# Fitting a helical minibinder to a DUF4878 protein

The starting design is a 65-residue, three-helix minibinder that lays helices 1 and 3 against the strands of its target, a DUF4878 domain-containing protein from Bdellovibrionota.

Target sequence: MKLNLLVIMFLSLSFGCTKKMGPEESLREFVRLSINGKMDKSTLLDSTTGNLKNELDALDEDQMSKYLKVEGASRDSFRVNLNNCQPTICFLTYTLKYEQSSNGAKSFDVELKKMAELRLVEEKWLLADITDIKTYYQAEQPIEP

Starting design: EEELEADSDRAVEAVERFAKEQPPEVIEFLERLLRKYESSPHDSEEVRNFIRYLRAAIRMLKIFQ

This is the structural model for those sequences.
């Protein structure tokens, strides 16, 4: 009898402890899929809402294909710099850094700084908008003459 | 342009460094920049991106005000 009660309590805790992705985890997963080329149209539209979803819905097949063709970069990193959250809306400023090679003769670091608006919709944090803040380039080696 | 890059740097710094302690002052600054660029005849991807950022930052700060 006591073992059955413990099992019931454990199962209840498991149901109540189902991990939901927070806004930062949701953004990180979205960015990860985008960078590694694993984002498909269905996932993209299901992961977005608001202005961003409207913009993506307006793309024709060629435009959507180009949007999804973001080439994965080597040695990427993702960092949230600023987190401004209310219970149902978050604004995350984030940095994405990756290394890019040109013809194998040089490499340079690319740093993108962006702000994402996320909204809680049906218990999922969806991207409502992404705005570009800055792109920084830093050459790792000079080009030989 | 050099002016756009400088204004962008100032806007980002204002949001990151001052917005939590001085939200009304940062909002006023961003709104002045927004009016400046919305009235500009320049139509470039960089200007459009900056206007979009300014609107998003102002929206964010007003929500948290």
């Amino acid at each position: 009898m006591k073992l059955n009660l413990l099992v019931i309590m454990f199962l209840s805790l498991s149901f109540g402890c189902t991990k939901k992705m927070g806004p930062e985890e949701s953004l990180r997963e979205f960015v990860r899929l985008s960078i590694n080329g694993k984002m498909d149209k269905s996932t993209l539209l299901d992961s977005t809402t608001g202005n961003l979803k409207n913009e993506l819905d307006a793309l024709d097949e060629d435009q959507m294909s180009k949007y999804l063709k973001v080439e994965g970069a080597s040695r990427d990193s993702f960092r949230v710099n600023l987190n401004n959250c209310q219970p149902t809306i978050c604004f995350l400023t984030y940095t994405l850094k990756y290394e890019q090679s040109s013809n194998g003769a040089k490499s340079f670091d690319v740093e993108l700084k962006k702000m994402a608006e996320l909204r809680l919709v049906e218990e999922k944090w969806l991207l409502a908008d992404i705005t570009d803040i800055k792109t920084y380039y830093q050459a790792e080696q000079p080009i030989e003459p | 342009e050099e002016e756009l890059e400088a204004d962008s740097d100032r806007a980002v710094e204002a949001v990151e460094r001052f917005a939590k302690e001085q939200p009304p002052e940062v909002i006023e600054f961003l709104e002045r920049l927004l009016r400046k660029y919305e009235s500009s005849p320049h139509d470039s991807e960089e200007v459009r991106n900056f206007i979009r950022y300014l609107r998003a930052a102002i929206r964010m700060l007003k929500i948290f005000q």

On helix 1, Asp9 and Glu16 form salt bridges with target Lys134 and Lys113, while Val12 rests on target Ile133. On helix 3, Tyr53 covers target Met115 and Ile133, Arg52 and Arg59 meet acidic side chains, and Met60, Ile63 and Phe64 gather around target Phe91.

All structures and outcomes are model predictions, and experiments might show something different. Each variant is built from and compared with the best design so far, called the reference. Residues belong to the binder unless marked as the target's.

## The salt bridges and the central patch

What happens with Asp9 to Trp, Arg52 to Lys and Arg59 to Tyr?

Prediction: The variant is a far poorer predicted binder, with no reliable placement on the target. In the reference, Asp9 pairs with target Lys134, Arg52 with target Glu55 and Asp129, and Arg59 with target Glu117. Only the lysine preserves a charge, so lost pairing is a plausible cause.

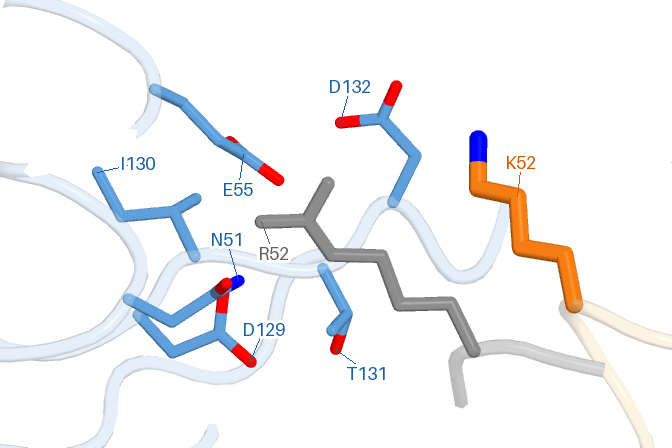
Arg52 to Lys is overlaid on the reference pose, with the old side chain gray, the new one orange, and target residues including Glu55 and Asp129 blue. These views use one predicted model apiece and draw its polar contacts as dashes; the text counts only contacts that most of the models share.

What about Pro41 to Glu with Tyr53 to Phe?

Prediction: Modelled binding is much weaker, and the pose is uncertain. Pro41 sits in a loop without steady target contact, while Tyr53 lies on target Met115 and Ile133. Losing proline may loosen the loop, but this variant cannot separate that from losing the tyrosine hydroxyl.

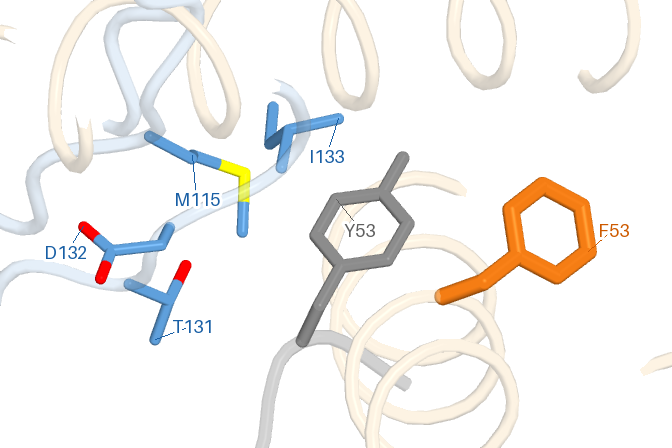
Tyr53 to Phe is overlaid on the reference pose beside target Met115 and Ile133.

## Helix 3 along the strands

How does the design respond to Glu5 to Gln, Glu16 to Asp and Ile63 to Asn?

Prediction: The modelled interface deteriorates. Position 5 still grazes target Lys134, and Asp16 keeps the salt bridge to target Lys113. Asn63 stays against target Phe91 and adds a hydrogen bond from its backbone to target Gln86. The contacts do not readily explain the decline, though an amide may suit the aromatic ring less than isoleucine does.

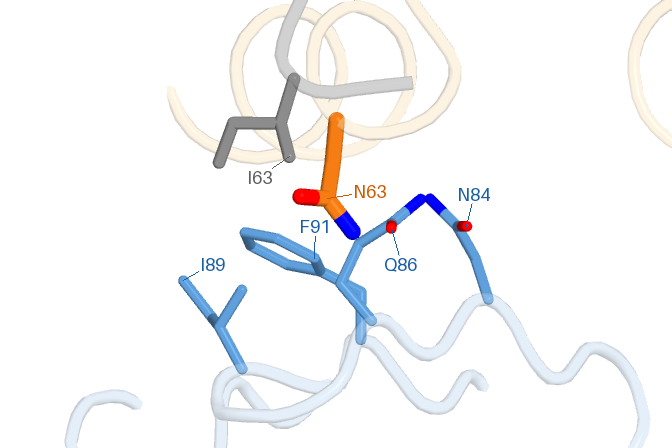
Ile63 to Asn is shown with target Gln86, Ile89 and Phe91.

What follows from Val12 to Ile and Phe64 to Asn?

Prediction: This is a better predicted binder and becomes the reference. Ile12 keeps valine's contact with target Ile133. Where Phe64 leans on target Asn84, Cys85, Gln86 and Phe91, Asn64 hydrogen-bonds to target Asn84 and Gln86. An amide probably matches these polar neighbours better, although the larger Ile12 may also contribute.

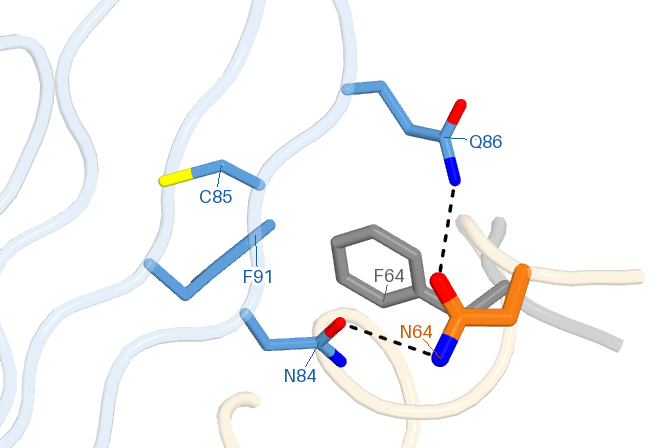
Phe64 to Asn is shown with target Asn84, Cys85, Gln86 and Phe91.

What do Tyr53 to Phe, Ala56 to Met and Ile63 to Leu do together?

Prediction: The modelled interface improves, and all three are carried forward. Ala56 reaches only target Thr131, whereas Met56 stretches across target Phe91, Met115 through Glu117, and Asp129 through Thr131. Phe53 adds target Met115 to the tyrosine's current contact with target Ile133. Leu63 keeps target Ile89 and Phe91 but leaves the polar target Asn84 and Gln86. Flexible methionine plausibly fills unused space, though its effect is not isolated.

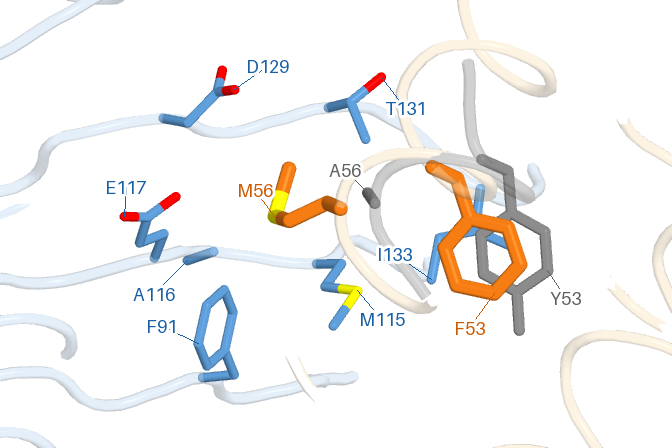
Ala56 to Met and Tyr53 to Phe appear with target Met115, Glu117, Thr131 and Ile133.

How do Glu5 to Phe, Glu16 to Leu, Arg52 to Ser and Phe53 to Asn fare?

Prediction: The combination is expected to hurt greatly, and no dependable pose emerges. It removes the charges that pair Glu5 with target Lys134, Glu16 with target Lys113, and Arg52 with target Glu55 and Asp129. The ring covering target Met115 and Ile133 also goes. Any of these losses could matter.

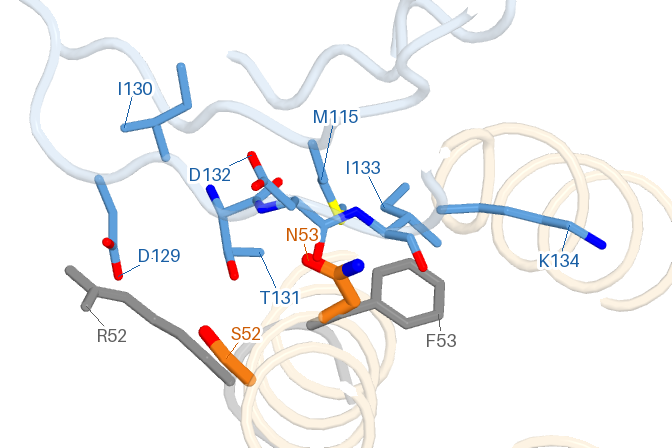
Arg52 to Ser and Phe53 to Asn are overlaid on the reference pose near target Met115, Asp129 and Ile133.

What if Phe53 to Asn comes with Leu63 to Tyr instead?

Prediction: The variant is far inferior by the score. Asn53 trades packing against target Met115 and Ile133 for hydrogen bonds to target Thr131 and the backbone of target Asp132. Tyr63 retains leucine's partners and adds target Gln86. The new bonds may not repay the lost hydrophobic cover, though tyrosine's bulk could also cost something.

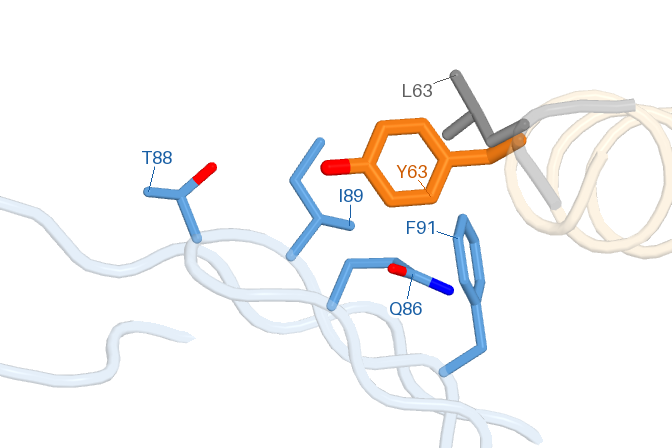
Leu63 to Tyr is shown with target Gln86, Ile89 and Phe91.

What is the effect of Val15 to Ser, Met56 to Phe and Arg59 to Tyr?

Prediction: The modelled interface deteriorates sharply, leaving the binder's position unresolved. In the reference, Val15 brushes target Leu82, Met56 spreads across the strands, and Arg59 pairs with target Glu117. A rigid ring may not fit where methionine bends, and tyrosine cannot replace the salt bridge.

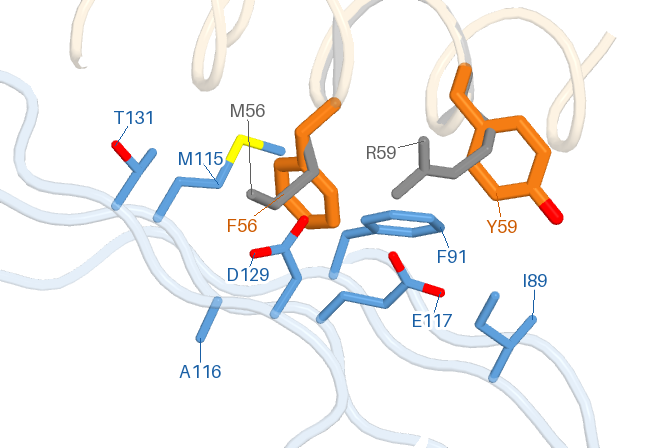
Met56 to Phe and Arg59 to Tyr are overlaid on the reference pose near target Phe91, Met115 and Glu117.

What about Val26 to Leu, Lys36 to Ala, Arg52 to His and Arg59 to Lys?

Prediction: Computed binding is stronger, making this the new reference. His52 replaces arginine's salt bridges to target Glu55 and Asp129 with hydrogen bonds to target Asp129 and Thr131, resting against both. Its compact polar ring may suit that spot. Lys59 keeps the bridge to target Glu117 and gains contact with target Phe91, despite approaching the positive target Arg119. Positions 26 and 36, on helix 2, make no lasting target contact, but indirect contributions remain possible.

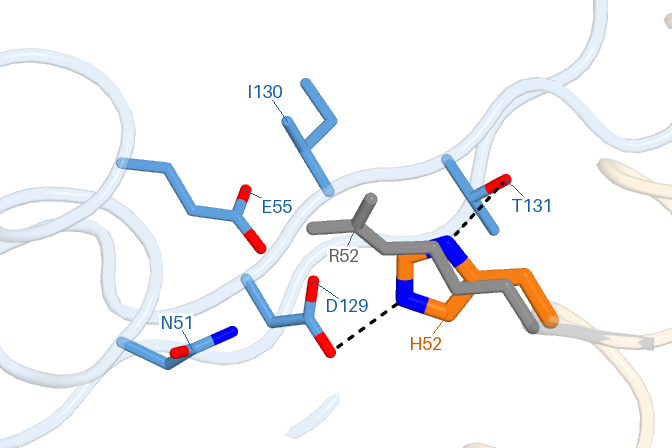
Arg52 to His is shown with target Glu55, Asp129 and Thr131.

## Around the contact face

How do Arg10 to Glu, His42 to Asp and Val47 to Ala compare?

Prediction: Modelled binding is about the same, so the reference stays. These positions, in helix 1, a loop and helix 3 respectively, have no consistent target partner before or after. That probably explains why even a charge reversal is tolerated.

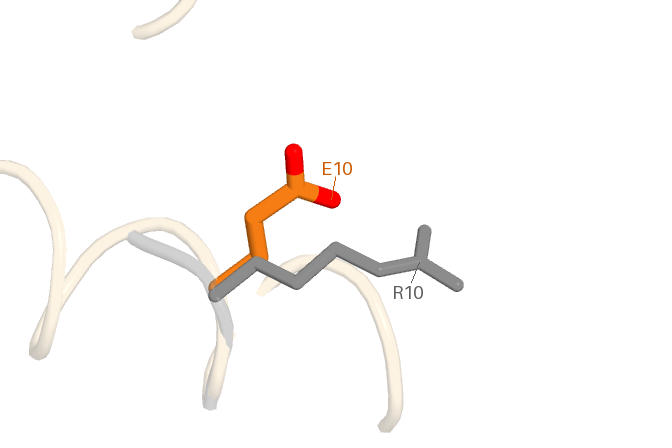
Arg10 to Glu is shown with no target residue near enough to draw.

What happens with Phe18 to Tyr and Glu38 to Gln?

Prediction: The variant is roughly level by the score and is not kept. Neither position 18 on helix 1 nor position 38 on helix 2 steadily engages the target in either design, and both mutations largely preserve shape.

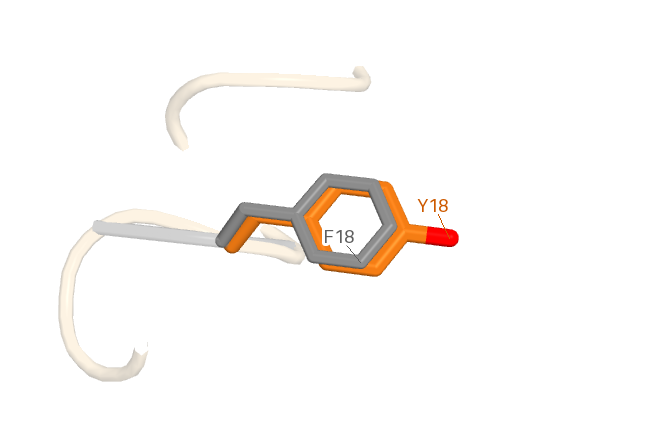
Phe18 to Tyr is shown with no target residue within drawing range.

## Helix 1 and the neighbouring face of helix 3

What comes of Val15 to Ile, Glu16 to Met, Phe53 to Tyr and Met60 to Tyr?

Prediction: This is a much poorer predicted binder, without a trustworthy pose. Val15 only skims target Leu82, but Glu16 bonds to target Thr93 and Lys113 in ways methionine cannot reproduce. Phe53 lies on target Met115 and Ile133, and Met60 nestles among target Leu82, Asn84, Phe91 and Met115. Tyrosines might crowd either site.

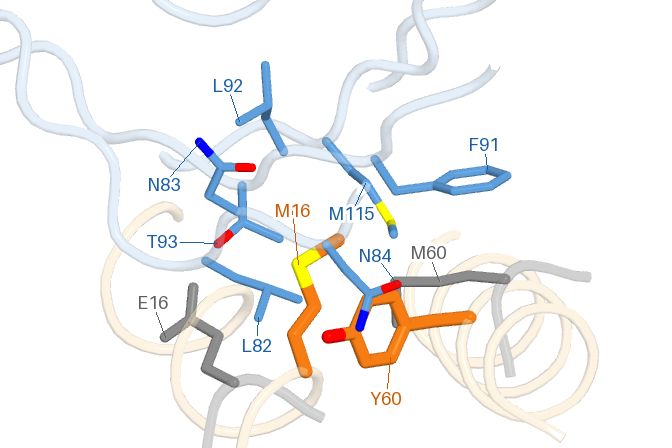
Glu16 to Met and Met60 to Tyr are overlaid on the reference pose near target Leu82, Phe91 and Thr93.

How does the design respond to Glu16 to Val and Phe50 to Ala?

Prediction: Computed binding is far weaker. Val16 merely grazes target Leu82, giving up the salt bridge to target Lys113 and the hydrogen bond to target Thr93. Ala50 loses phenylalanine's contact with target Ile133. Glu5 and Ile12 also lose contacts with the target's lysines, suggesting that helix 1 sits less securely.

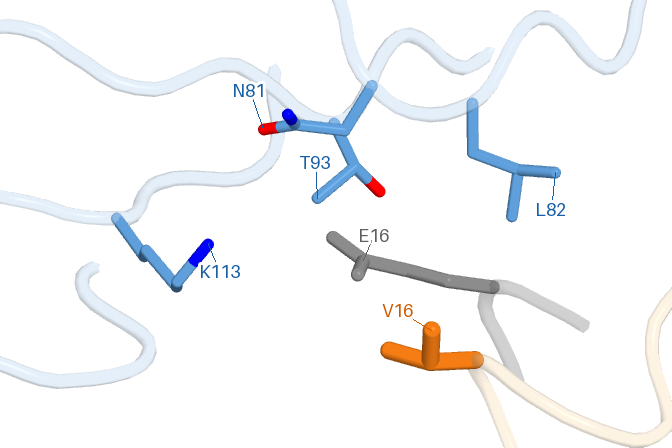
Glu16 to Val is shown with target Asn81, Leu82, Thr93 and Lys113.

What about His52 to Phe with Phe53 to Tyr?

Prediction: The pair is expected to hurt severely, and the binder cannot be placed with confidence. Phe52 lacks the ring nitrogens that let histidine hydrogen-bond near target Asp129 and Thr131. Tyr53 brings a hydroxyl to the site on target Met115 and Ile133. Earlier references dock with Tyr53, which casts suspicion on position 52 without proving it responsible.

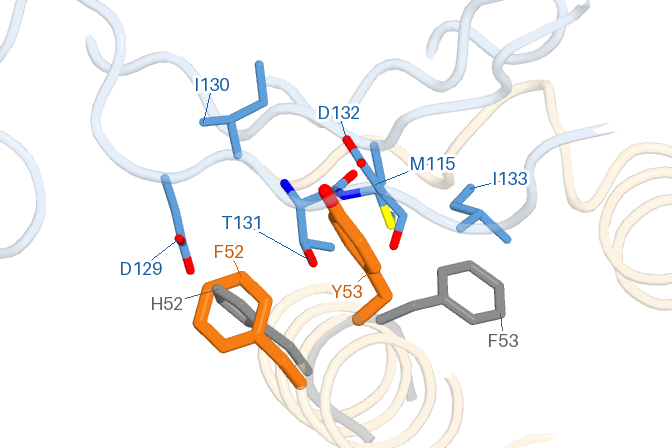
His52 to Phe and Phe53 to Tyr are overlaid on the reference pose near target Met115, Asp129, Thr131 and Ile133.

What follows from Val15 to Ala, Asn49 to Ser, Phe53 to Trp and Leu63 to Gln?

Prediction: The variant is greatly inferior by the score, and its docking is uncertain. Side chains shrink at position 15, near target Leu82, and at position 49, against target Asp132. Tryptophan may be too large for the Phe53 site, and glutamine too polar to replace leucine against target Ile89 and Phe91.

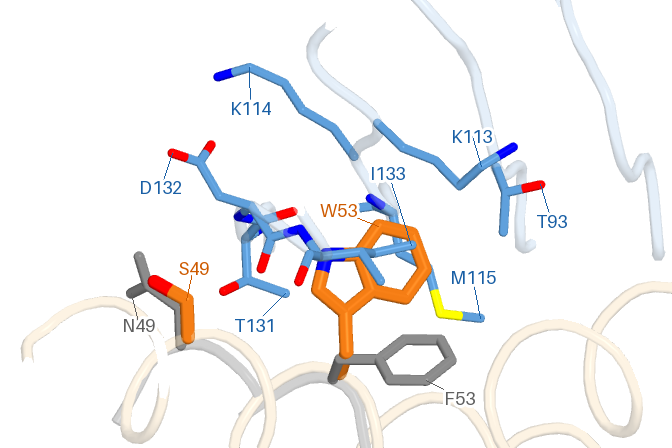
Phe53 to Trp and Asn49 to Ser are overlaid on the reference pose near target Met115, Asp132 and Ile133.

How do Glu5 to Asp, Phe18 to Tyr and Phe50 to Met fare?

Prediction: Modelled binding is essentially unchanged, and the reference stands. The shorter Asp5 loses the salt bridge to target Lys134, Met50 only brushes target Ile133, and Tyr18 stays off the interface. Neither that bridge nor the full Phe50 contact seems indispensable.

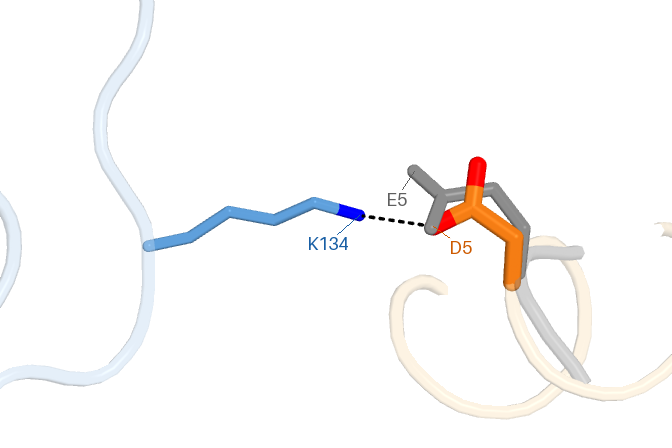
Glu5 to Asp is shown with target Lys134.

What do Glu5 to Asn and Ala19 to Leu do?

Prediction: The modelled interface deteriorates greatly. Asn5 loses the bridge to target Lys134, and Leu19, although larger, touches target Leu82 less than alanine does. Ile12 loses target Lys113, and Glu16 its hydrogen bond to target Thr93. Since the Asp5 variant tolerates losing the same bridge, leucine displacing helix 1 is the likelier explanation.

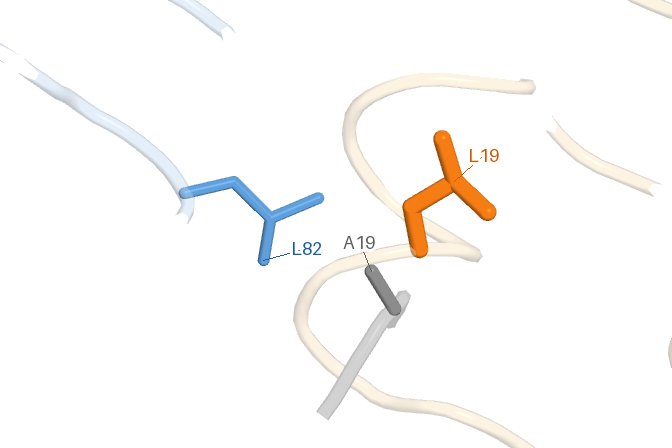
Ala19 to Leu appears beside target Leu82, with the old binder overlaid on the new pose.

## The whole interface

The best design is a far better predicted binder than the start. It carries Val12 to Ile, Val26 to Leu, Lys36 to Ala, Arg52 to His, Tyr53 to Phe, Ala56 to Met, Arg59 to Lys, Ile63 to Leu and Phe64 to Asn.

Final sequence: EEELEADSDRAIEAVERFAKEQPPELIEFLERLLRAYESSPHDSEEVRNFIHFLRMAIKMLKLNQ

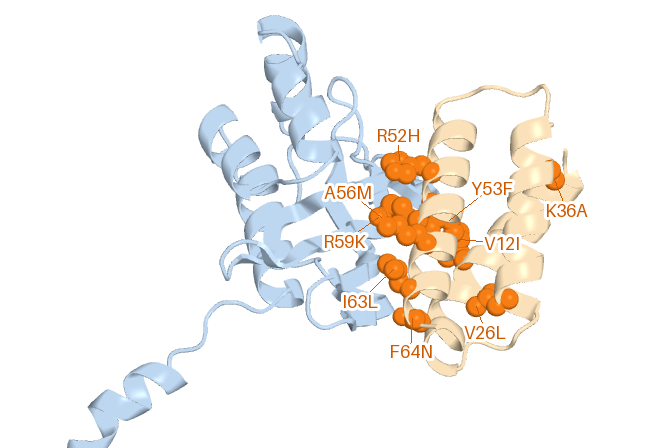
The final complex shows the target in pale blue and the binder in pale orange, with side chains that differ from the start as orange spheres.

On helix 3, the predictions favor a hydrophobic strip: Phe53 on target Met115 and Ile133, flexible methionines at 56 and 60, and Leu63 on target Ile89 and Phe91. Around it they favor matched polar groups: His52 for target Asp129 and Thr131, a positive charge at 59 for target Glu117, and Asn64 for target Asn84 and Gln86.

On helix 1, they favor acids at 9 and 16 facing the target's lysines, a branched hydrophobic residue at 12, and a small one at 19.

Because the mutations come in groups, these preferences are inferences. The predictions favor avoiding combinations that strip the acid from 16, put a polar or oversized residue at 53, make 63 polar, or bring aromatic rings to 56, 59 or 60.